Scientist: An aromatic ring, from a phenylalanine near the start of the chain, marks this largely helical site on our target, an XRE family transcriptional regulator.

The target sequence is: MSKIQNFIKKDIEKNPKLKEKYEQASLNLDAAVLVKDMRKDLGMTQVEFAKYVGKPQSTIGRIEAGNMNVSIGLLNEIANRAHRQVKLVLI

The starting nanobody is: EVQLVESGGGLVQPGRSLTLSCAASGFTVSIFILGWYRQAPGKQRELVAAIVNDVAAYADSVKGRFTISRDNAKNSIYLQMNSLRPEDTALYYCAAFFSVYGREYWGQGTQVTVSS

This is the structural model for those sequences.
Amino acid sequence: MSKIQNFIKKDIEKNPKLKEKYEQASLNLDAAVLVKDMRKDLGMTQVEFAKYVGKPQSTIGRIEAGNMNVSIGLLNEIANRAHRQVKLVLI
Amino acid sequence: EVQLVESGGGLVQPGRSLTLSCAASGFTVSIFILGWYRQAPGKQRELVAAIVNDVAAYADSVKGRFTISRDNAKNSIYLQMNSLRPEDTALYYCAAFFSVYGREYWGQGTQVTVSS
């Protein structure tokens, strides 16, 4: 775990609501980066990529902005279209 | 290419305020864990503030005095520093952390000097 991640976790450890918000925000950011990287690997704009994966551009935009709790099913649909596989790991 | 450029540093009297800015390019600030580090002469670099989405965290030494924020429209990160003390004197660095790939990007820093 990075120094900045540890810094945040230590500061909020006594506030359950902030801890929950942090964990959800971190997952939303992870999904944003993964979807954006799949799109960039294909050399596509958000509009082109949305068409390519069969989703509304607004959905791709919300995911890539880190503002969406992306379901496992949605992430899998996007990844499969981009010829990638989703694998989940508990740490 | 990811770049972070800090500005807003300077010489200020104790008790005064200063706002640091960090302009980001090559990425969207909304998808990173963002932070401000500082390094005083002869000391190790330390985190003073960090933010992810709406969750902000602060070092004990700056709580209540410093506020981290971001402006997605300007793709920028800020550090509002109030009630400045001589011990806040340091080179301040903006940072962005890419958690999926474990990468951290830094600016070159902006000097803050708090002195009479």

Colleague: The structures and effects we discuss are a model's predictions, plausible but unverified by measurement. Numbering runs sequentially along each chain, without an antibody scheme.

Scientist: Could N53Q/A57P, both in CDR2, cost the binder some of its grip?

Colleague: Yes, the predicted grip loosens. Gln53 adds a hydrogen bond to the target's Gly66 backbone, but Pro57 loses alanine's contact with target Ile8, and binder Ala50 parts from target Ile4 and Ile8.

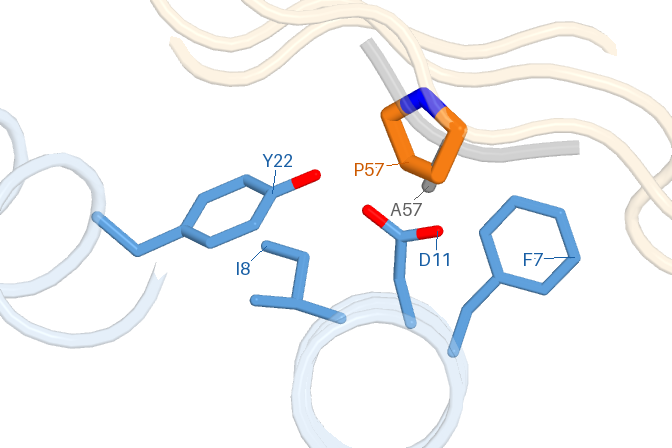
A57P is shown with the old side chain gray, the new one orange, and target Phe7, Ile8 and Asp11 blue. Only one of the repeated predictions is pictured each time, with dashes for its possible hydrogen bonds; the text goes by what most predictions agree on, which may be fewer bonds.

Scientist: Would ordering N53Q/S99R give me a better binder than I have now?

Colleague: Yes, a better one is predicted, and it becomes the current lead. Gln53 again bonds to target Gly66. In CDR3, Arg99 replaces serine's hydrogen bond to target Asp30 with a salt bridge and also meets target Ser26. Either mutation could contribute.

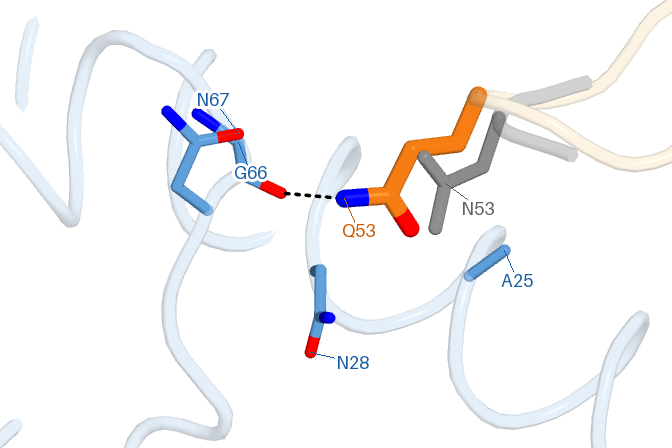
N53Q is shown beside target Ala25 and Gly66.

Scientist: Does I33W/A57K weaken binding?

Colleague: Yes, in the model it does. In CDR1, Trp33 keeps target Ile4 and Ile8 and adds Gln5 and Ile12, while Lys57 bonds to the target's Phe7 backbone but leaves Asp11. Binder Thr28 and Ile31 lose contacts, so the added bulk may displace CDR1.

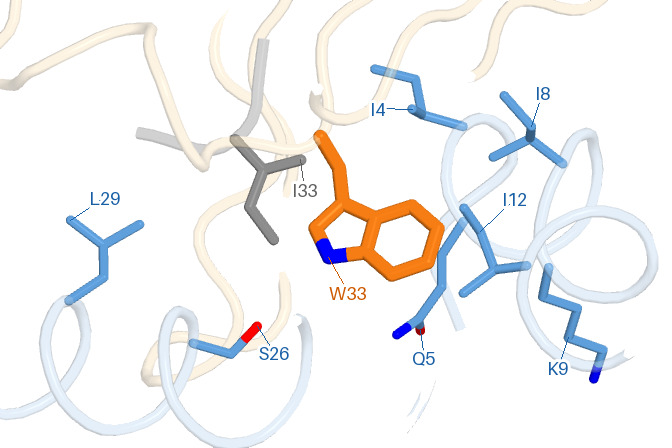
I33W is shown among target Ile4, Gln5, Ile8 and Ile12.

Scientist: Is the A50I/R99D variant predicted to bind more strongly?

Colleague: No, it appears to bind far more weakly, with no reliable placement in the model. Asp99 might repel target Asp30, arginine's former partner, and isoleucine might crowd target Phe7 where CDR2's Ala50 fits.

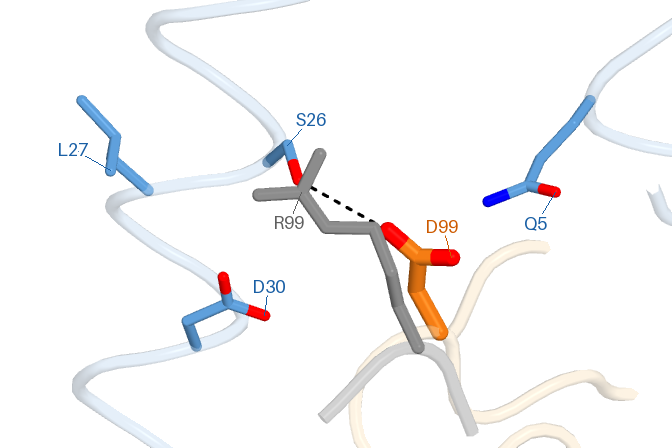
R99D is shown with target Ser26 and Asp30.

Scientist: Would A57V/F97L outcompete the current lead?

Colleague: No, it is expected to lose. Val57 adds target Ile8 to Phe7 and Asp11, and Leu97 in CDR3 retains target Ser2 and Gln5. However, binder Ile33 and Val52 both let go of Ile8, so the local gain may just redistribute packing.

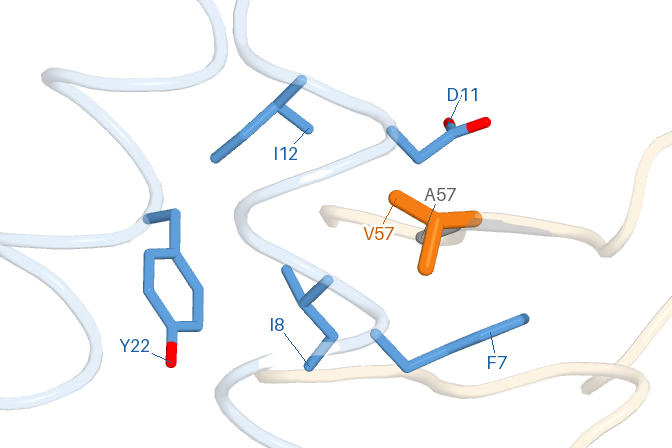
A57V is shown against target Phe7, Ile8 and Asp11.

Scientist: Does T28K/R99F disrupt association with the target?

Colleague: Yes, modelled association suffers. Lys28 in CDR1 loses threonine's hydrogen bond to target Lys36, whose like charge may repel it. Phe99 touches target Gln5 and Asp30 but cannot supply arginine's salt bridge.

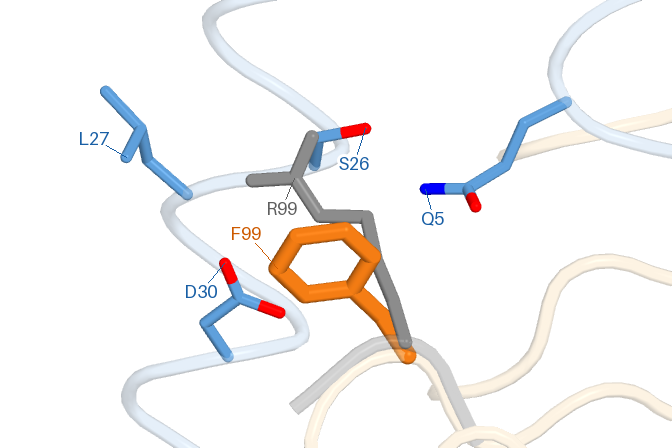
R99F is shown near target Gln5 and Asp30.

Scientist: Could Q53A/F97Q cost the binder some grip?

Colleague: Yes, the computed grip loosens. Ala53 touches target Ala25 and Leu29 but forfeits the Gly66 hydrogen bond. Gln97 trades the ring's packing against target Ser2 and Gln5 for a hydrogen bond to Ser2, perhaps a poor exchange.

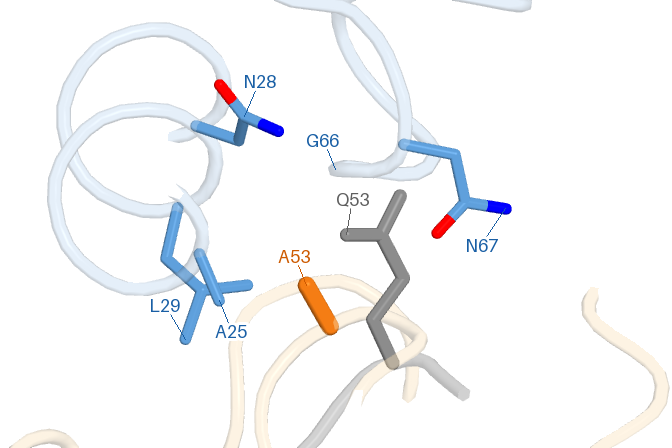
Q53A is shown with target Ala25, Leu29 and Gly66.

Scientist: Would ordering V55P/F97V give me a better binder?

Colleague: No, a far worse one is predicted. Pro55 in CDR2 still meets target Lys21 and Tyr22, and Val97 swaps target Gln5 for Ile4. Those contacts hardly explain so large a drop, though proline might strain the loop.

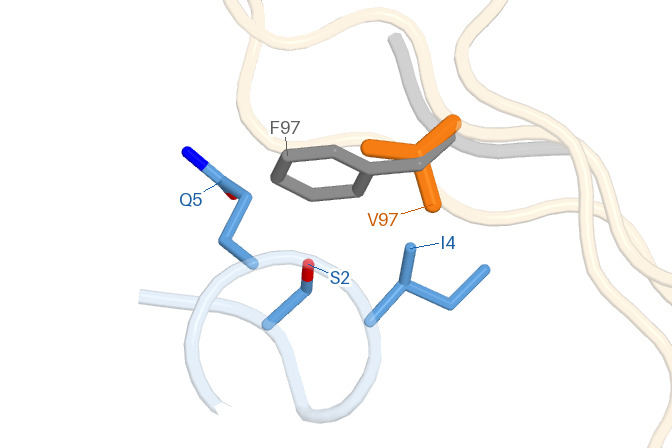
F97V is shown beside target Ser2, Ile4 and Gln5.

Scientist: Does I33N/A50S weaken binding?

Colleague: Yes, predicted binding falls sharply, and no dependable complex emerges. In the current lead, Ile33 lies against target Ile4 and Ile8, and Ala50 against target Phe7. Polar replacements probably suit this oily patch poorly, since burial costs them their hydrogen bonds to water.

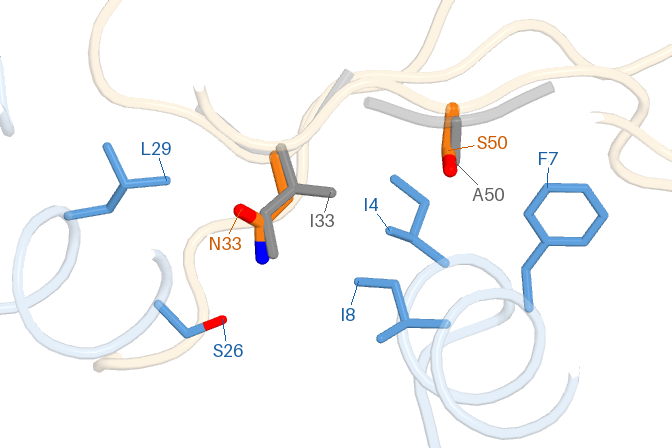
I33N/A50S is shown with target Ile4, Phe7 and Ile8.

Scientist: Is T28E/S30W, in CDR1, predicted to bind more strongly?

Colleague: No, it appears comparable, so the current lead stays. Glu28 turns the hydrogen bond with target Lys36 into a salt bridge, and Trp30 rests on target Ala65, which serine only grazes. Binder Ile31 and Ile33 lose some packing, possibly offsetting those gains.

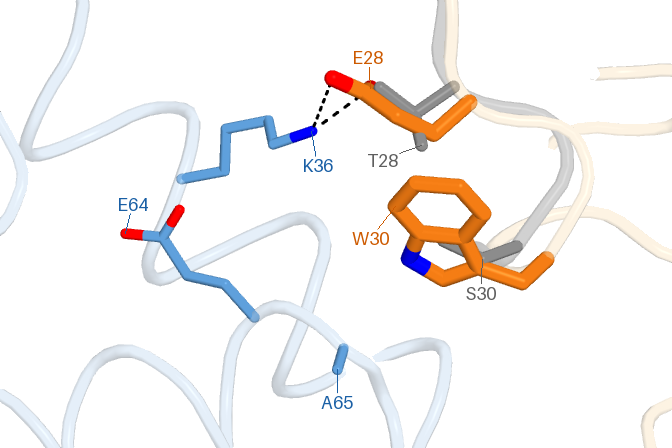
T28E/S30W is shown near target Lys36 and Ala65.

Scientist: Would I33G/Y101N outcompete the current lead?

Colleague: No, it is expected to lose badly, and its position on the target is uncertain. Gly33 has no side chain to cover target Ile4 and Ile8. Asn101 replaces the CDR3 tyrosine that leans on target Val33 and hydrogen-bonds to Asp37. Both losses could matter.

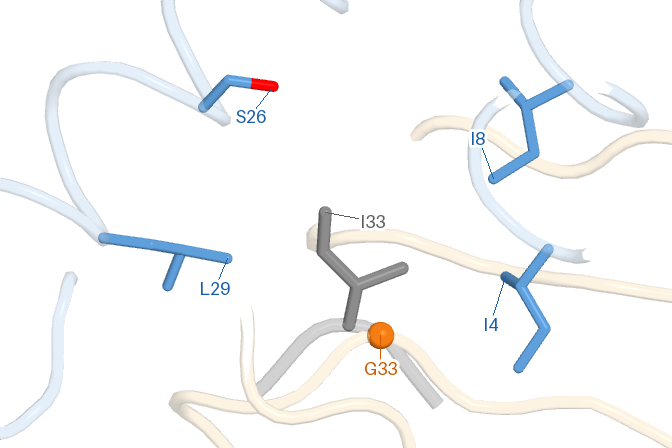
I33G is shown with target Ile4 and Ile8.

Scientist: Does A57V/Y101N disrupt association?

Colleague: Yes, association is predicted to weaken. Val57 again picks up target Ile8, but Asn101 makes no lasting contact, presumably being too short to reach target Val33 and Asp37 as tyrosine does.

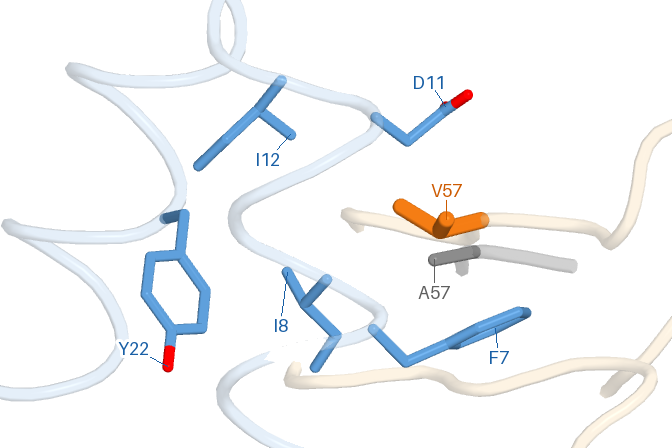
A57V is shown beside target Phe7, Ile8 and Asp11.

Scientist: Could T28S/V55L cost the binder some grip?

Colleague: No, the modelled grip tightens, and both mutations join the current lead. Ser28 only brushes target Lys36, losing the hydrogen bond, while Leu55 keeps valine's partners, target Lys21 and Tyr22. Leucine may fit them more snugly, but the contacts leave the gain unexplained.

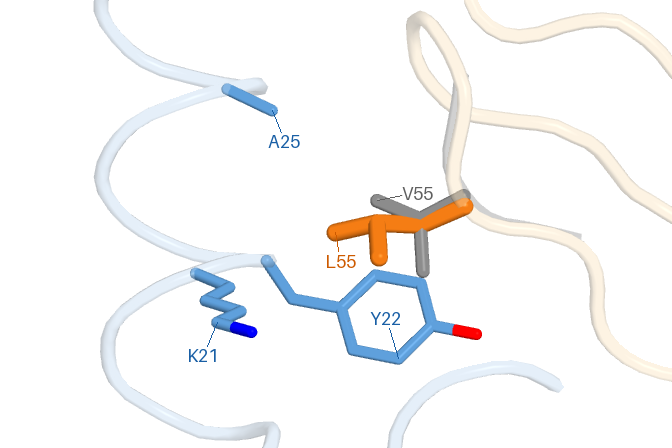
V55L is shown against target Lys21 and Tyr22.

Scientist: Would ordering Q53W/Y58V, in CDR2, give me a better binder?

Colleague: No, a much worse one is expected. Trp53 keeps target Ala25 but drops the Gly66 bond, and binder Ile31 leaves target Ala32 and Val33, suggesting a shifted fit. Binder position 58 only skims the target with either side chain.

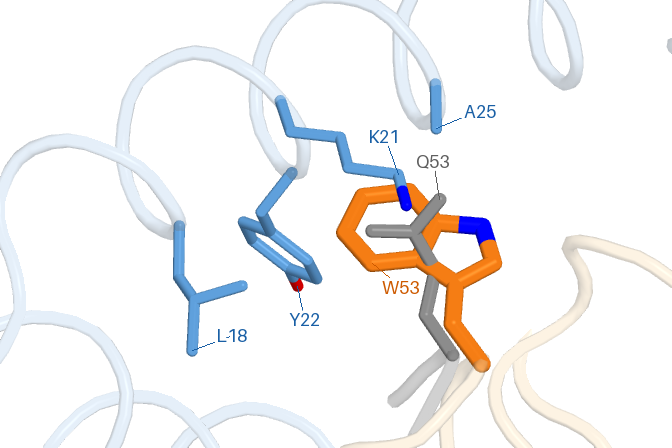
Q53W is shown near target Lys21, Tyr22 and Ala25, with the old binder laid onto the new pose.

Scientist: Does L55Y/F97Q weaken binding?

Colleague: Yes, greatly, according to the prediction. Tyr55 leaves target Lys21 and Tyr22 for Ile8, Ile12, Leu18 and a hydrogen bond to Asp11, perhaps because it cannot fit leucine's spot. Gln97 again exchanges ring packing for a bond to target Ser2.

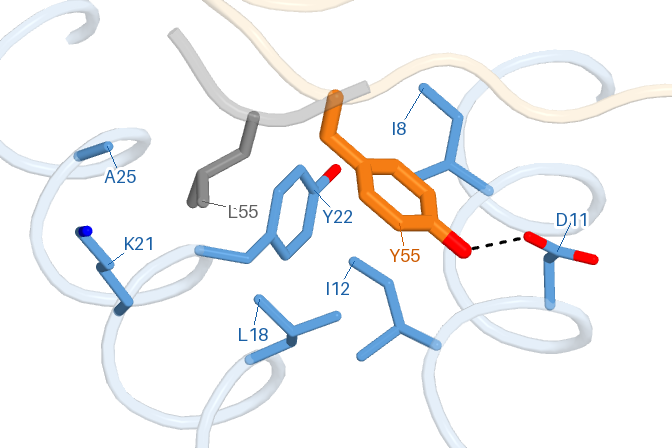
L55Y is shown among target Ile8, Asp11, Leu18 and Tyr22.

Scientist: Is S28P/F32A, in CDR1, predicted to bind more strongly?

Colleague: Yes, far more strongly in the model, making it the current lead. Pro28 settles against target Lys36, which serine only brushes, while Ala32, like phenylalanine, scarcely meets target Leu29. Proline may stiffen the loop, or removing the ring may relieve crowding; this trial cannot separate them.

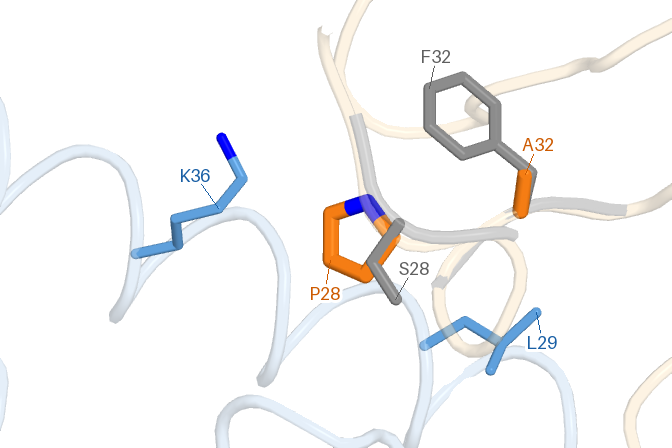
S28P/F32A is shown with target Leu29 and Lys36.

Scientist: Would L55I/R99S outcompete the current lead?

Colleague: No, it is predicted to lose. Ile55 retains target Lys21 and Tyr22, but Ser99 gives up the salt bridges arginine now makes with target Glu23 and Asp30. That seems the likelier cause, though isoleucine's shape may also count.

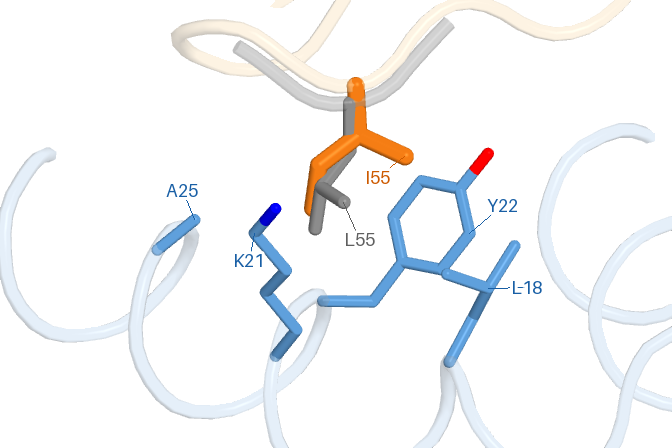
L55I is shown beside target Lys21 and Tyr22.

Scientist: Which design comes out best overall?

Colleague: The one carrying T28P/F32A/N53Q/V55L/S99R relative to the start. It is predicted to bind far better than the original, with a confidently modelled interface.

Its sequence is: EVQLVESGGGLVQPGRSLTLSCAASGFPVSIAILGWYRQAPGKQRELVAAIVQDLAAYADSVKGRFTISRDNAKNSIYLQMNSLRPEDTALYYCAAFFRVYGREYWGQGTQVTVSS

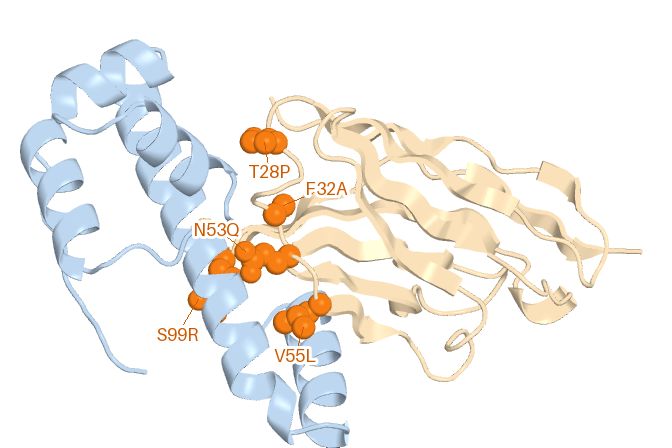
The whole final complex is shown with the target pale blue, the binder pale orange, and side chains that differ from the start as orange spheres.

Scientist: So what does this target want from a binder?

Colleague: The predictions favor nonpolar cover for the target's Ile4, Phe7 and Ile8, supplied by binder Ile33, framework Leu47, Val52 and the small Ala50 and Ala57, with Phe97 alongside. In CDR2, they favor leucine at 55 against target Lys21 and Tyr22, and glutamine at 53 to reach the target's Gly66 backbone. In CDR3, they favor a long, positive arginine at 99 for target Glu23 and Asp30, and tyrosine at 101 for target Val33 and Asp37. CDR1 does best with Pro28 and Ala32 together, while its Ile31 covers target Ala32 and Val33.

Because the mutations come in pairs, each individual preference is an inference. With that caution, the predictions argue against polar residues at binder positions 33 and 50, glycine or tryptophan at 33, enlarging 57, proline or tyrosine at 55, and giving up the rings at 97 and 101 or the positive charge at 99.